# Reviewing an antibody Fv against 4a-hydroxytetrahydrobiopterin dehydratase

The binder covers a surface of 4a-hydroxytetrahydrobiopterin dehydratase made of a helix near the N-terminus, the loop that follows it, and neighboring strands. Every structure and outcome here is a computed prediction, and none is a laboratory measurement.

Target: MLMNLAEISKRMQRLKGWALEQNSIEKIFEFSSFKRAINFVNQVADIAENKEHHPDMIISYRIVRLSLSTHSEKTVTEKDFEVAEEIDKISL

Starting Fv: VH: QVQLQQSRAELARPGASVKMSCKASGYSFLTYSIQWVKQRPGQALEWIGYIKAGLGKIKNNQKFKDKATLTADKSSSTAYMQLSSLTSDDSAVYYCARSNNPLDYWGQGTTLTVSS VL: DIVLTQSPAILSVTPGDSVSLSCRASQSVSIYFHWYQQRSHESPRLLITYALAPASGIPSRFSGNGSGTDFTLNINSVETEDFGMYFCQQGNQTPYTFGGGTKLEIK

Backbone model:
């Protein structure tokens, strides 16, 4: 469940544009329109439901800010990286 | 491919101001921050600050608080740094770099020479 | 401010030698620690992210280890293109800081 430093370092290297904060990994996405941003959010929702692990999402018009953490552990875990990796596969 | 193209070398007088640019391409500008770093010849790198245009967030090293002003133009994917009240101590190469904490792509640097 | 102390200041080696560069932080920087290479007349280049992971495109002869306060960059079988300056950097707390550098030079 808890990840060691080597695992975190390796998983961060595999992600594109995610930043490691103290207790979360975060990424900002920009879209050409509000509707495209919402379509992306819906795809993230599908991933989150399938993985049973949900990001915090802030939608500001064409910008979506995602934050993943494991609240019960108050840090990042394997689940956060699994969801982030699937999100990175979404065709933008 | 990711590229950060910095503006040309500057020659300035003491007391003047200069504004340098850093044009980003090959990635989503708002997804990453732009950080600015100073390097004088034979000296260590000094962190000036960052701008996270996607969050509207700026952080400056306190050493540069009254020296450097960081801005960005989202529509042109360009970050700017203005240096004010120039002195000879400001003569250096200034780099911009893309960051999601590590500085993974660097511009080519802009050389500033301040001479009396 | 977090001070990063690099040692040695200068490391003279023959191509093919294996070397270790040290960087010590004045307080813990957790995993927010990175290594950069700067060849003569070039911009810095990211080598190792988060103490341990090679950046994209970095040869396998480069590796990092450490956590908290003590960090090491290893170069196995130094090649001629490896000569230059090496800097460590912490991104744990602002102001972010760099070490003073280690110059890797040909013996």
């Amino acid at each position: 469940m808890l990840m060691n430093l080597a695992e975190i370092s390796k998983r961060m290297q595999r992600l594109k544009g995610w930043a490691l904060e103290q207790n979360s990994i975060e990424k900002i996405f920009e879209f050409s329109s509000f509707k495209r941003a919402i379509n992306f959010v819906n795809q993230v929702a599908d991933i989150a439901e399938n993985k049973e692990h949900h990001p915090d999402m802030i939608i500001s018009y064409r910008i979506v800010r995602l934050s993943l953490s494991t609240h019960s552990e108050k840090t990042v875990t394997e689940k956060d990286f699994e969801v982030a990796e699937e999100i990175d596969k979404i065709s933008l | 491919q990711v590229q950060l193209q910095q503006s040309r070398a500057e020659l300035a007088r003491p007391g003047a101001s200069v504004k340098m640019s850093c044009k980003a391409s090959g990635y989503s500008f708002l997804t990453y921050s732009i950080q600015w770093v100073k390097q004088r010849p034979g000296q260590a790198l000094e962190w000036i600050g960052y701008i996270k245009a996607g969050l509207g967030k700026i952080k400056n090293n306190q050493k540069f608080k009254d020296k450097a002003t960081l801005t960005a133009d989202k529509s042109s994917s360009t970050a700017y740094m203005q240096l004010s009240s120039l002195t000879s101590d400001d003569s250096a190469v200034y780099y911009c770099a893309r960051s999601n904490n590590p500085l993974d792509y660097w511009g080519q640097g802009t050389t500033l020479t301040v001479s009396s | 401010d977090i001070v990063l102390t690099q040692s040695p200041a200068i490391l003279s080696v023959t191509p093919g030698d294996s070397v270790s560069l040290s960087c010590r932080a004045s307080q813990s920087v957790s995993i927010y620690f990175h290594w950069y290479q700067q060849r003569s007349h070039e911009s810095p280049r990211l080598l190792i992210t988060y103490a341990l992971a090679p950046a994209s495109g970095i040869p396998s002869r480069f590796s990092g280890n450490g956590s908290g306060t003590d960090f090491t960059l290893n170069i196995n079988s130094v090649e001629t293109e490896d000569f230059g300056m090496y800097f460590c950097q912490q991104g744990n707390q602002t102001p972010y800081t760099f070490g003073g550098g280690t110059k890797l030079e040909i013996k």

Numbering runs sequentially along each chain, not by an antibody scheme. The light chain lies along the target helix (L5 to Q13) and reaches L20 and E21 in the loop. The heavy chain meets the loop at G17 to A19 and the strands at K27, I28, E30, I63 and R65. Each step edits the incumbent, the best design so far.

## 1. Light-chain position 31

Light-chain I31->F yields a binder predicted to grip the target far less firmly than the incumbent. The CDR-L1 isoleucine nestles against target L5, I8 and L20, a hydrophobic patch shared by helix and loop. With phenylalanine, no reliable bound structure emerges, perhaps because the rigid ring does not fit.

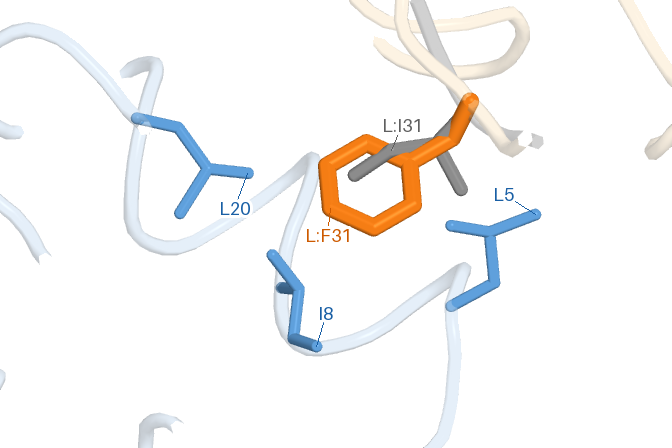
Light-chain I31->F beside target L5, I8 and L20, with the old side chain gray, the new one orange and target residues blue. Here and below, any dashes link polar atoms that lie close in one sampled model; the text goes by what most predictions agree on, which may be fewer bonds.

## 2. Heavy-chain 100, light-chain 31 and 52

In silico, heavy-chain N100->V with light-chain I31->T and L52->N should lower affinity. The binder shifts its pose, and CDR-H3 position 100 trades target W18 and A19, including a backbone hydrogen bond, for L20 and E21. Both light-chain positions lose their footing: 31 on its patch, and 52 on target L5, A6 and S9. Polar side chains plausibly suit these greasy spots poorly, though no edit is isolated.

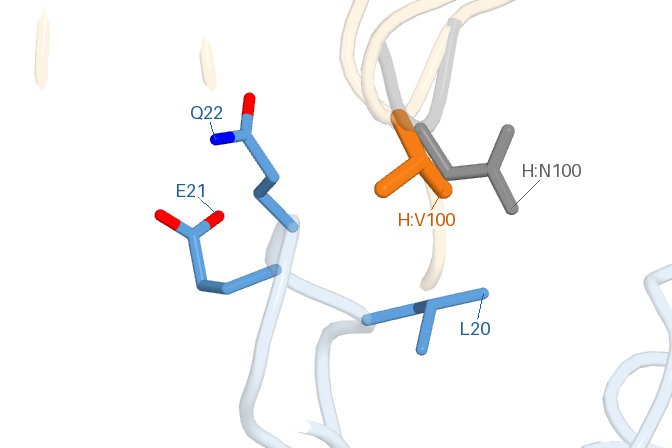
Heavy-chain N100->V near target L20, E21 and Q22, with the old binder laid onto the new pose.

## 3. Heavy-chain 28 and 32, light-chain 31

When you put heavy-chain S28->D and Y32->F and light-chain I31->F into the binder, predicted affinity falls steeply. No dependable pose remains. Aspartate may repel target E30, which the serine grazes, and heavy-chain F32 lacks the hydroxyl that can bond to the target G17 backbone. Still, I31->F does comparable damage alone, so the other edits cannot be judged.

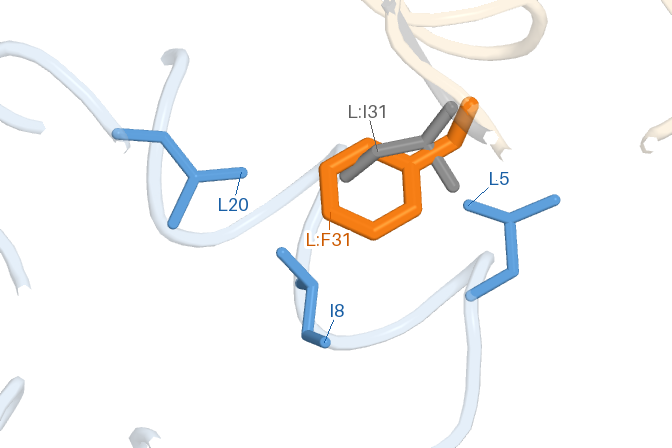
Light-chain I31->F by target L5, I8 and L20, with the variant laid onto the earlier design's pose.

## 4. Heavy-chain position 28

With heavy-chain S28->Y, the modelled hold on the target loosens drastically. The CDR-H1 serine only brushes target E30, yet tyrosine leaves no trustworthy complex. Crowding is possible, but the contacts do not explain the loss.

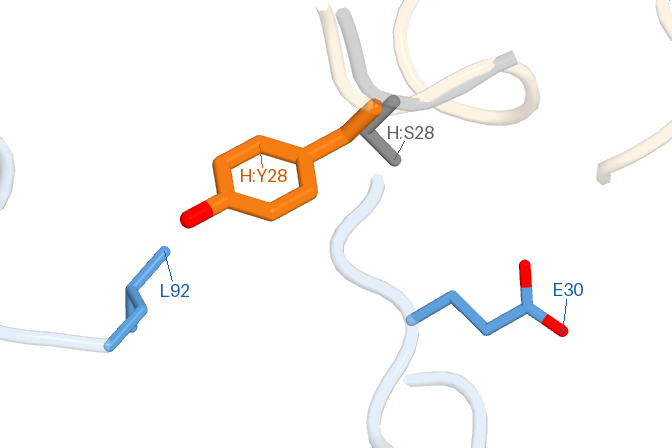
Heavy-chain S28->Y near target E30 and L92.

## 5. Heavy-chain 32, light-chain 52 and 54

Think of heavy-chain Y32->V with light-chain L52->P and P54->S as a large downgrade to predicted binding. The valine lets go of target G17. Proline 52 merely skims target S9, leaving L5 and A6, and serine 54 loses a faint touch on Q13. Heavy-chain T31 slides from target G17 and K27 toward I28 and F29, dropping its backbone hydrogen bond. A new bond from heavy-chain S28 to target E30 evidently cannot offset losses on both chains.

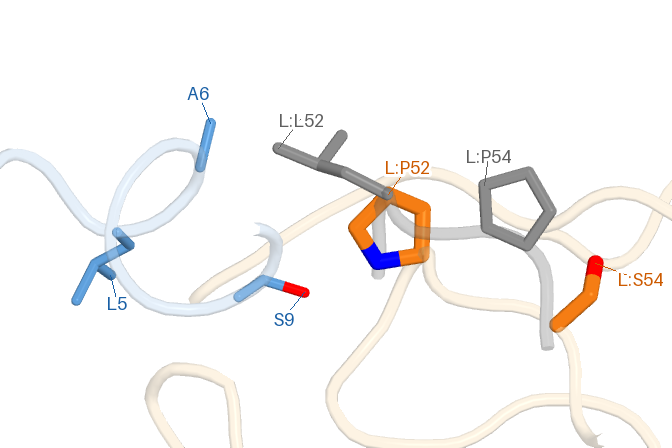
Light-chain L52->P and P54->S with target L5, A6 and S9.

## 6. Light-chain position 31

When light-chain I31->Y is introduced into the incumbent, predicted binding declines sharply. As with phenylalanine, the binder finds no convincing placement. The two results suggest that the space by target L5, I8 and L20 takes a branched aliphatic side chain more readily than a ring.

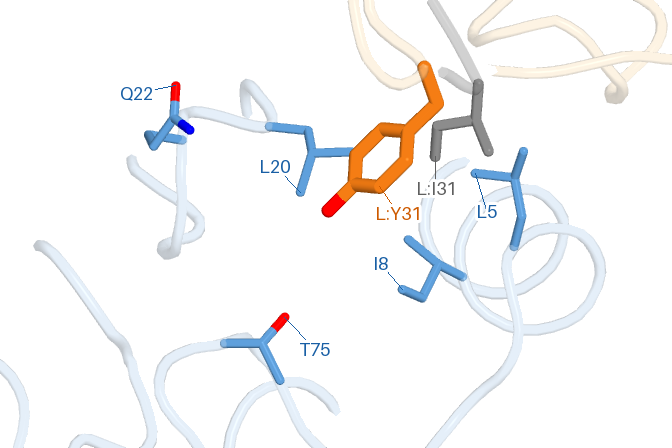
Light-chain I31->Y among target L5, I8, L20, Q22 and T75.

## 7. Heavy-chain position 30

Heavy-chain L30->F yields a binder expected to grip about as firmly as the incumbent. Both side chains rest against target E30 and I63, so this CDR-H1 site seems to allow bulk without rewarding it. The leucine stays.

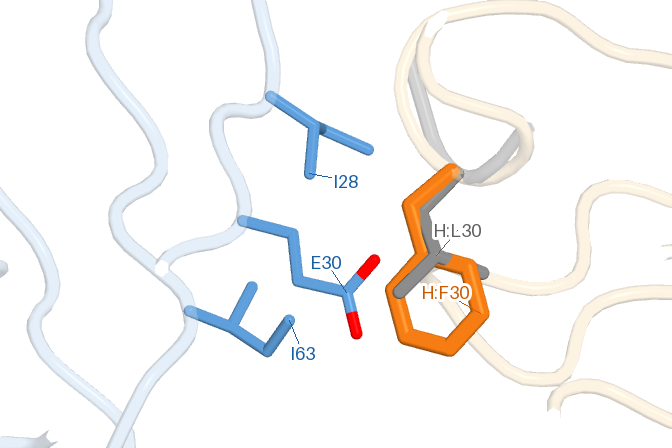
Heavy-chain L30->F beside target I28, E30 and I63.

## 8. Light-chain position 52

In silico, light-chain L52->F should raise affinity substantially. The CDR-L2 ring keeps the leucine's partners, target L5, A6 and S9, and light-chain framework T49 gains contact with target Q13. A broad ring probably covers the small side chains of this helix face more fully. This design becomes the incumbent.

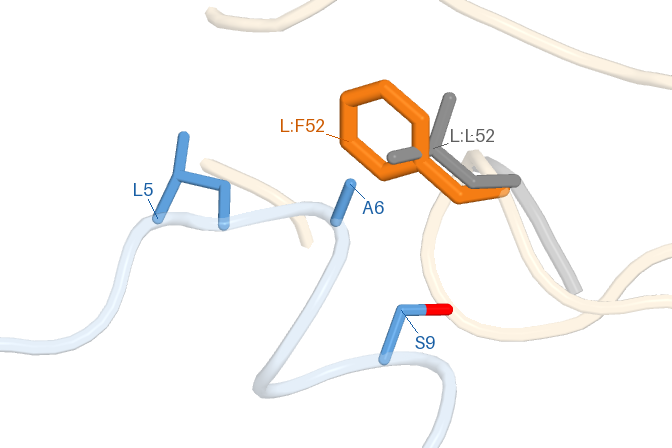
Light-chain L52->F against target L5, A6 and S9.

## 9. Light-chain position 52

When you put light-chain F52->A into the binder, computed affinity drops heavily. A methyl group replaces the ring lying over target L5, A6 and S9, and no credible pose survives. This supports reading position 52 as a hydrophobic anchor that needs size.

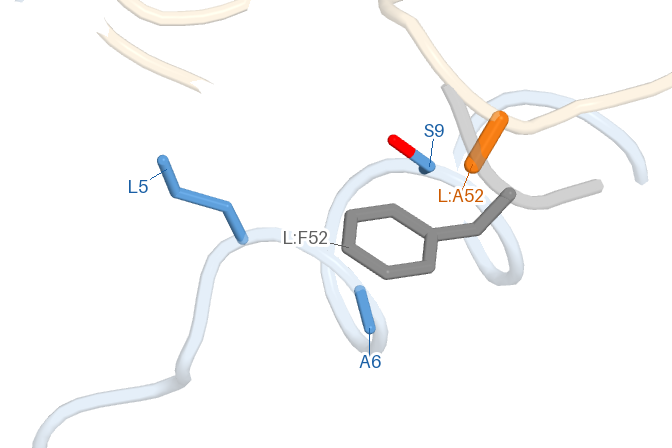
Light-chain F52->A at target L5, A6 and S9.

## 10. Heavy-chain 31, light-chain 50 and 55

With heavy-chain T31->R and light-chain Y50->H and A55->E, the predicted hold loosens greatly. The arginine keeps a bond to the target I28 backbone but brings positive charge close to K27, a likely repulsion. Histidine 50 retains target M12, L20 and the bond to S9 but no longer lies against that serine, while glutamate 55 leaves Q13. Heavy-chain Y32 also loses target G17, and light-chain Y32 loses its bond to L20. New contacts with target E21, Q22 and E30 do not compensate.

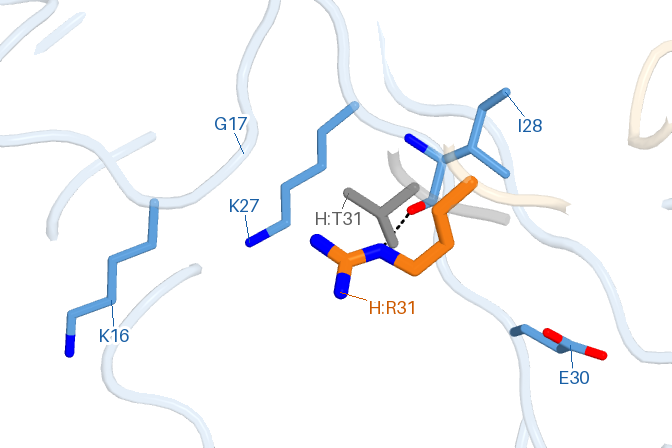
Heavy-chain T31->R near target K16, G17, K27, I28 and E30.

## 11. Heavy-chain 30 and 31, light-chain 53

Think of heavy-chain L30->H and T31->I with light-chain A53->H as a severe downgrade to modelled binding. The complex can no longer be placed with confidence. Isoleucine removes a hydroxyl beside the target I28 backbone, and histidine 53 adds bulk where alanine sits against target S9 and Q13. Either could matter, as could the histidine facing target E30 and I63.

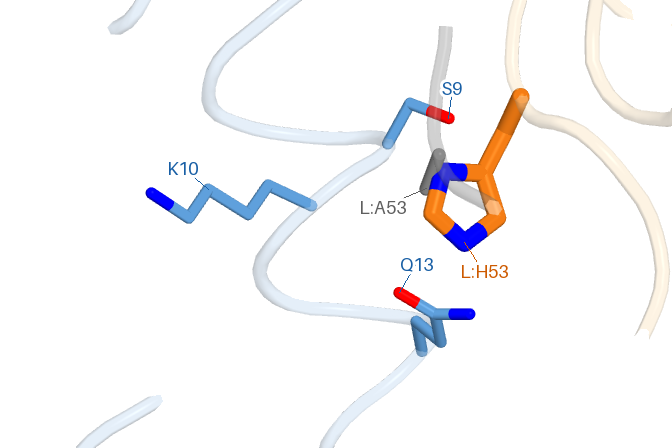
Light-chain A53->H by target S9, K10 and Q13.

## 12. Light-chain 30, 52 and 55

When light-chain S30->N, F52->L and A55->G are introduced into the incumbent, predicted binding declines steeply. Position 30 stays off the target, and 55 still skims Q13. Leucine 52 reaches target L5 and A6 but not S9, and light-chain T49 loses its backbone bond to S9. Undoing step 8 is the likeliest cause.

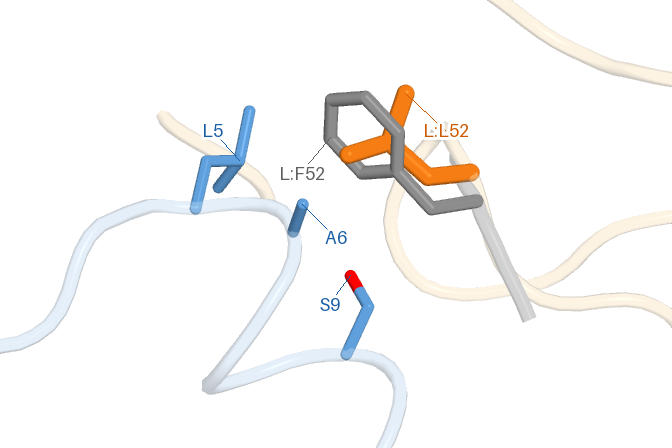
Light-chain F52->L over target L5, A6 and S9.

## 13. Heavy-chain 55 and 100, light-chain 53

Heavy-chain L55->M and N100->M with light-chain A53->S yield a binder predicted to grip less firmly than the incumbent. In CDR-H2, methionine 55 keeps target I28 but loses R65. Methionine 100 adds target G17 to W18 and A19, and serine 53 adds hydrogen bonds to target S9 and the K10 backbone. The methionines' flexibility may outweigh these gains, but the contacts do not settle it.

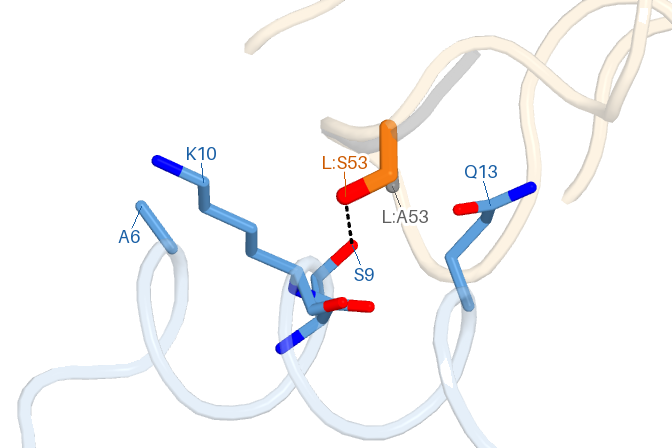
Light-chain A53->S beside target A6, S9, K10 and Q13.

## 14. Heavy-chain 32, light-chain 49 and 56

In silico, heavy-chain Y32->F with light-chain T49->S and S56->N should lower affinity. The phenylalanine still touches target G17 but loses the backbone hydrogen bond, and heavy-chain T31 and S28 rearrange as in step 5. Serine 49 gives up the bond to target S9, and both light-chain positions leave Q13. The repeated shift suggests that the tyrosine hydroxyl helps position CDR-H1.

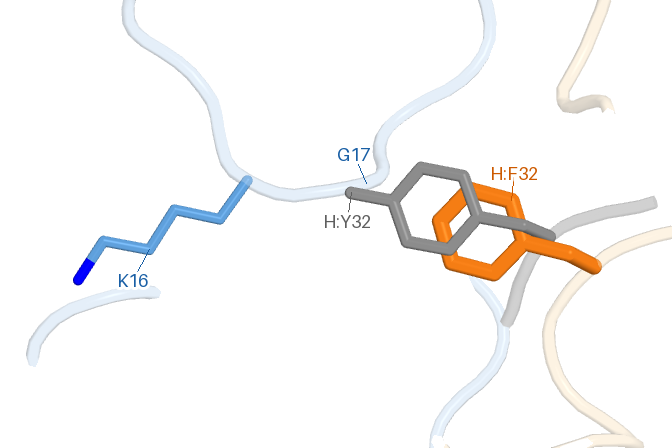
Heavy-chain Y32->F next to target K16 and G17.

## 15. Heavy-chain position 30

When you put heavy-chain L30->A into the binder, predicted affinity rises. Alanine gives up target I63 but keeps E30, which now forms a salt bridge with heavy-chain framework K74. The smaller side chain may let the lysine approach, something neither leucine nor phenylalanine appears to allow. The edit joins the incumbent.

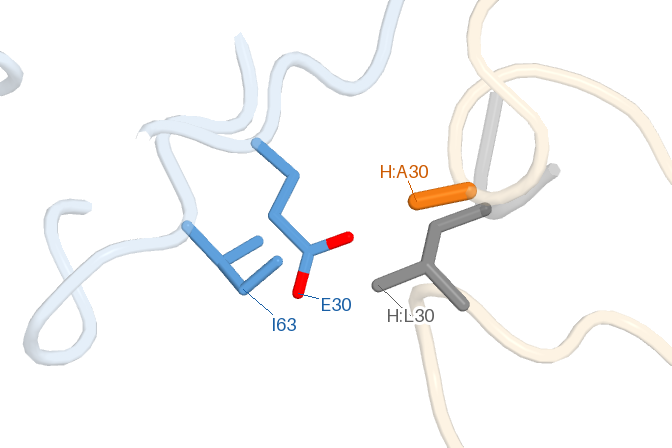
Heavy-chain L30->A near target E30 and I63.

## 16. Heavy-chain 101, light-chain 32 and 53

With heavy-chain N101->G and light-chain Y32->H and A53->T, the modelled hold tightens. Threonine 53 adds hydrogen bonds to target S9 and the K10 backbone and leans on K10 and Q13. Histidine 32 rests against target L20 and E21 without the tyrosine's backbone bonds, while light-chain Y50 picks up the bond to L20. Light-chain N92 bonds to target Q22 and light-chain I31 reaches S9, though contacts from heavy-chain N100 to target A19 and light-chain T49 to Q13 lapse. Position 101 stays clear of the target.

All three edits carry forward and share the credit. Serine 53 makes similar bonds in step 13, where the design slips, so those bonds alone guarantee nothing.

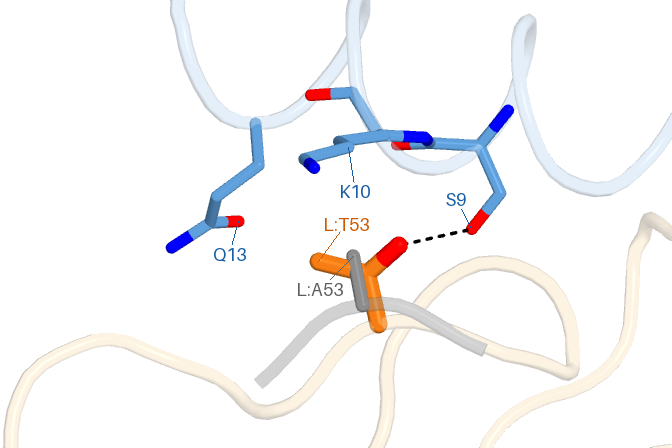
Light-chain A53->T against target S9, K10 and Q13.

## 17. Light-chain position 55

Think of light-chain A55->N as a roughly neutral edit for predicted binding. Asparagine turns a glancing contact with target Q13 into a hydrogen bond, but at this edge of the interface it probably just replaces bonds to water. The alanine stays.

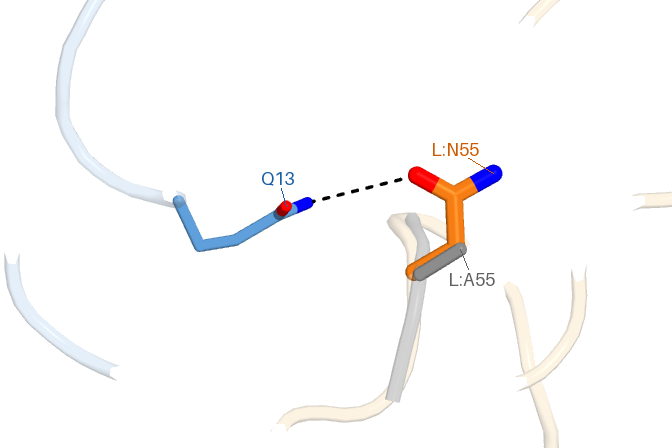
Light-chain A55->N beside target Q13.

## 18. Heavy-chain position 31

When heavy-chain T31->F is introduced into the incumbent, predicted binding declines sharply. The ring spreads across target K27, I28, F29, E30 and L92, but abandons G17 and the bond to the I28 backbone. Heavy-chain N100 gains target G17, while heavy-chain L55 loses R65. Wider contact seems a poor substitute for threonine's compact polar fit.

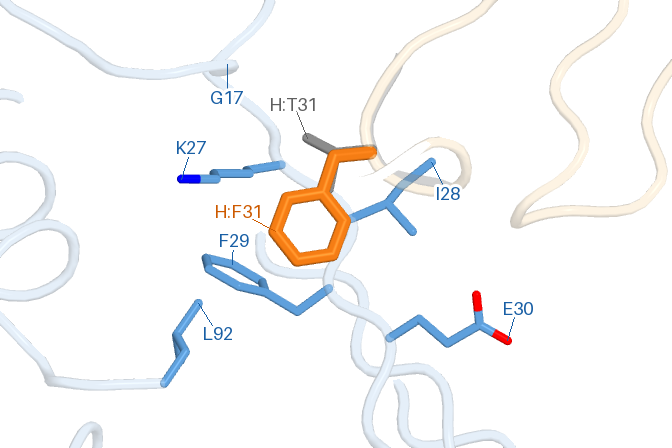
Heavy-chain T31->F among target G17, K27, I28, F29, E30 and L92.

## The resulting design

The overall best is the step 16 design, carrying heavy-chain L30->A and N101->G and light-chain Y32->H, L52->F and A53->T. Its interface is confidently modelled, and it is predicted to bind far better than the start.

Final Fv: VH: QVQLQQSRAELARPGASVKMSCKASGYSFATYSIQWVKQRPGQALEWIGYIKAGLGKIKNNQKFKDKATLTADKSSSTAYMQLSSLTSDDSAVYYCARSNGPLDYWGQGTTLTVSS VL: DIVLTQSPAILSVTPGDSVSLSCRASQSVSIHFHWYQQRSHESPRLLITYAFTPASGIPSRFSGNGSGTDFTLNINSVETEDFGMYFCQQGNQTPYTFGGGTKLEIK

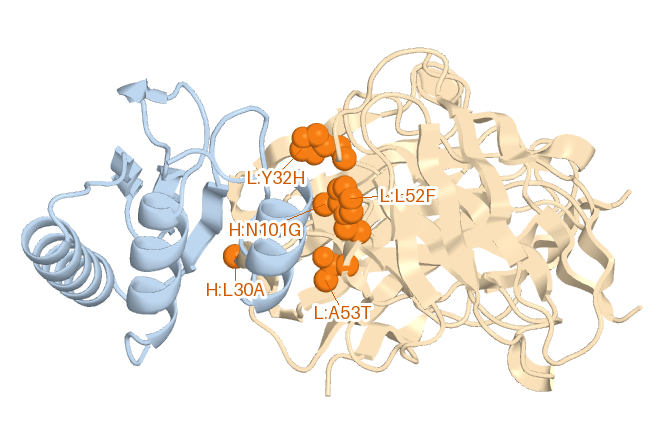
The whole final complex, with the target pale blue, the binder pale orange and side chains that differ from the start as orange spheres.

## What this target wants

Along the helix, the predictions favor phenylalanine at light-chain 52, over target L5, A6 and S9, and isoleucine at light-chain 31, against L5, I8 and L20. Both are backed by single edits. Light-chain T49, Y50 and T53 hydrogen-bond to target S9, and light-chain H32 covers L20 and E21, though these positions are only tested alongside others.

Across the loop and strands, the favored design keeps polar groups facing the target backbone: heavy-chain T31 at I28, Y32 at G17 and N100 at W18. Heavy-chain L55 spans target I28 and R65, and a small residue at heavy-chain 30 appears to let the binder's K74 pair with target E30.

The predictions argue against rings at light-chain 31 and heavy-chain 28 or 31, against shrinking light-chain 52 and, more tentatively, against positive charge beside target K27. They favor matching side-chain size to each site over simply adding contacts.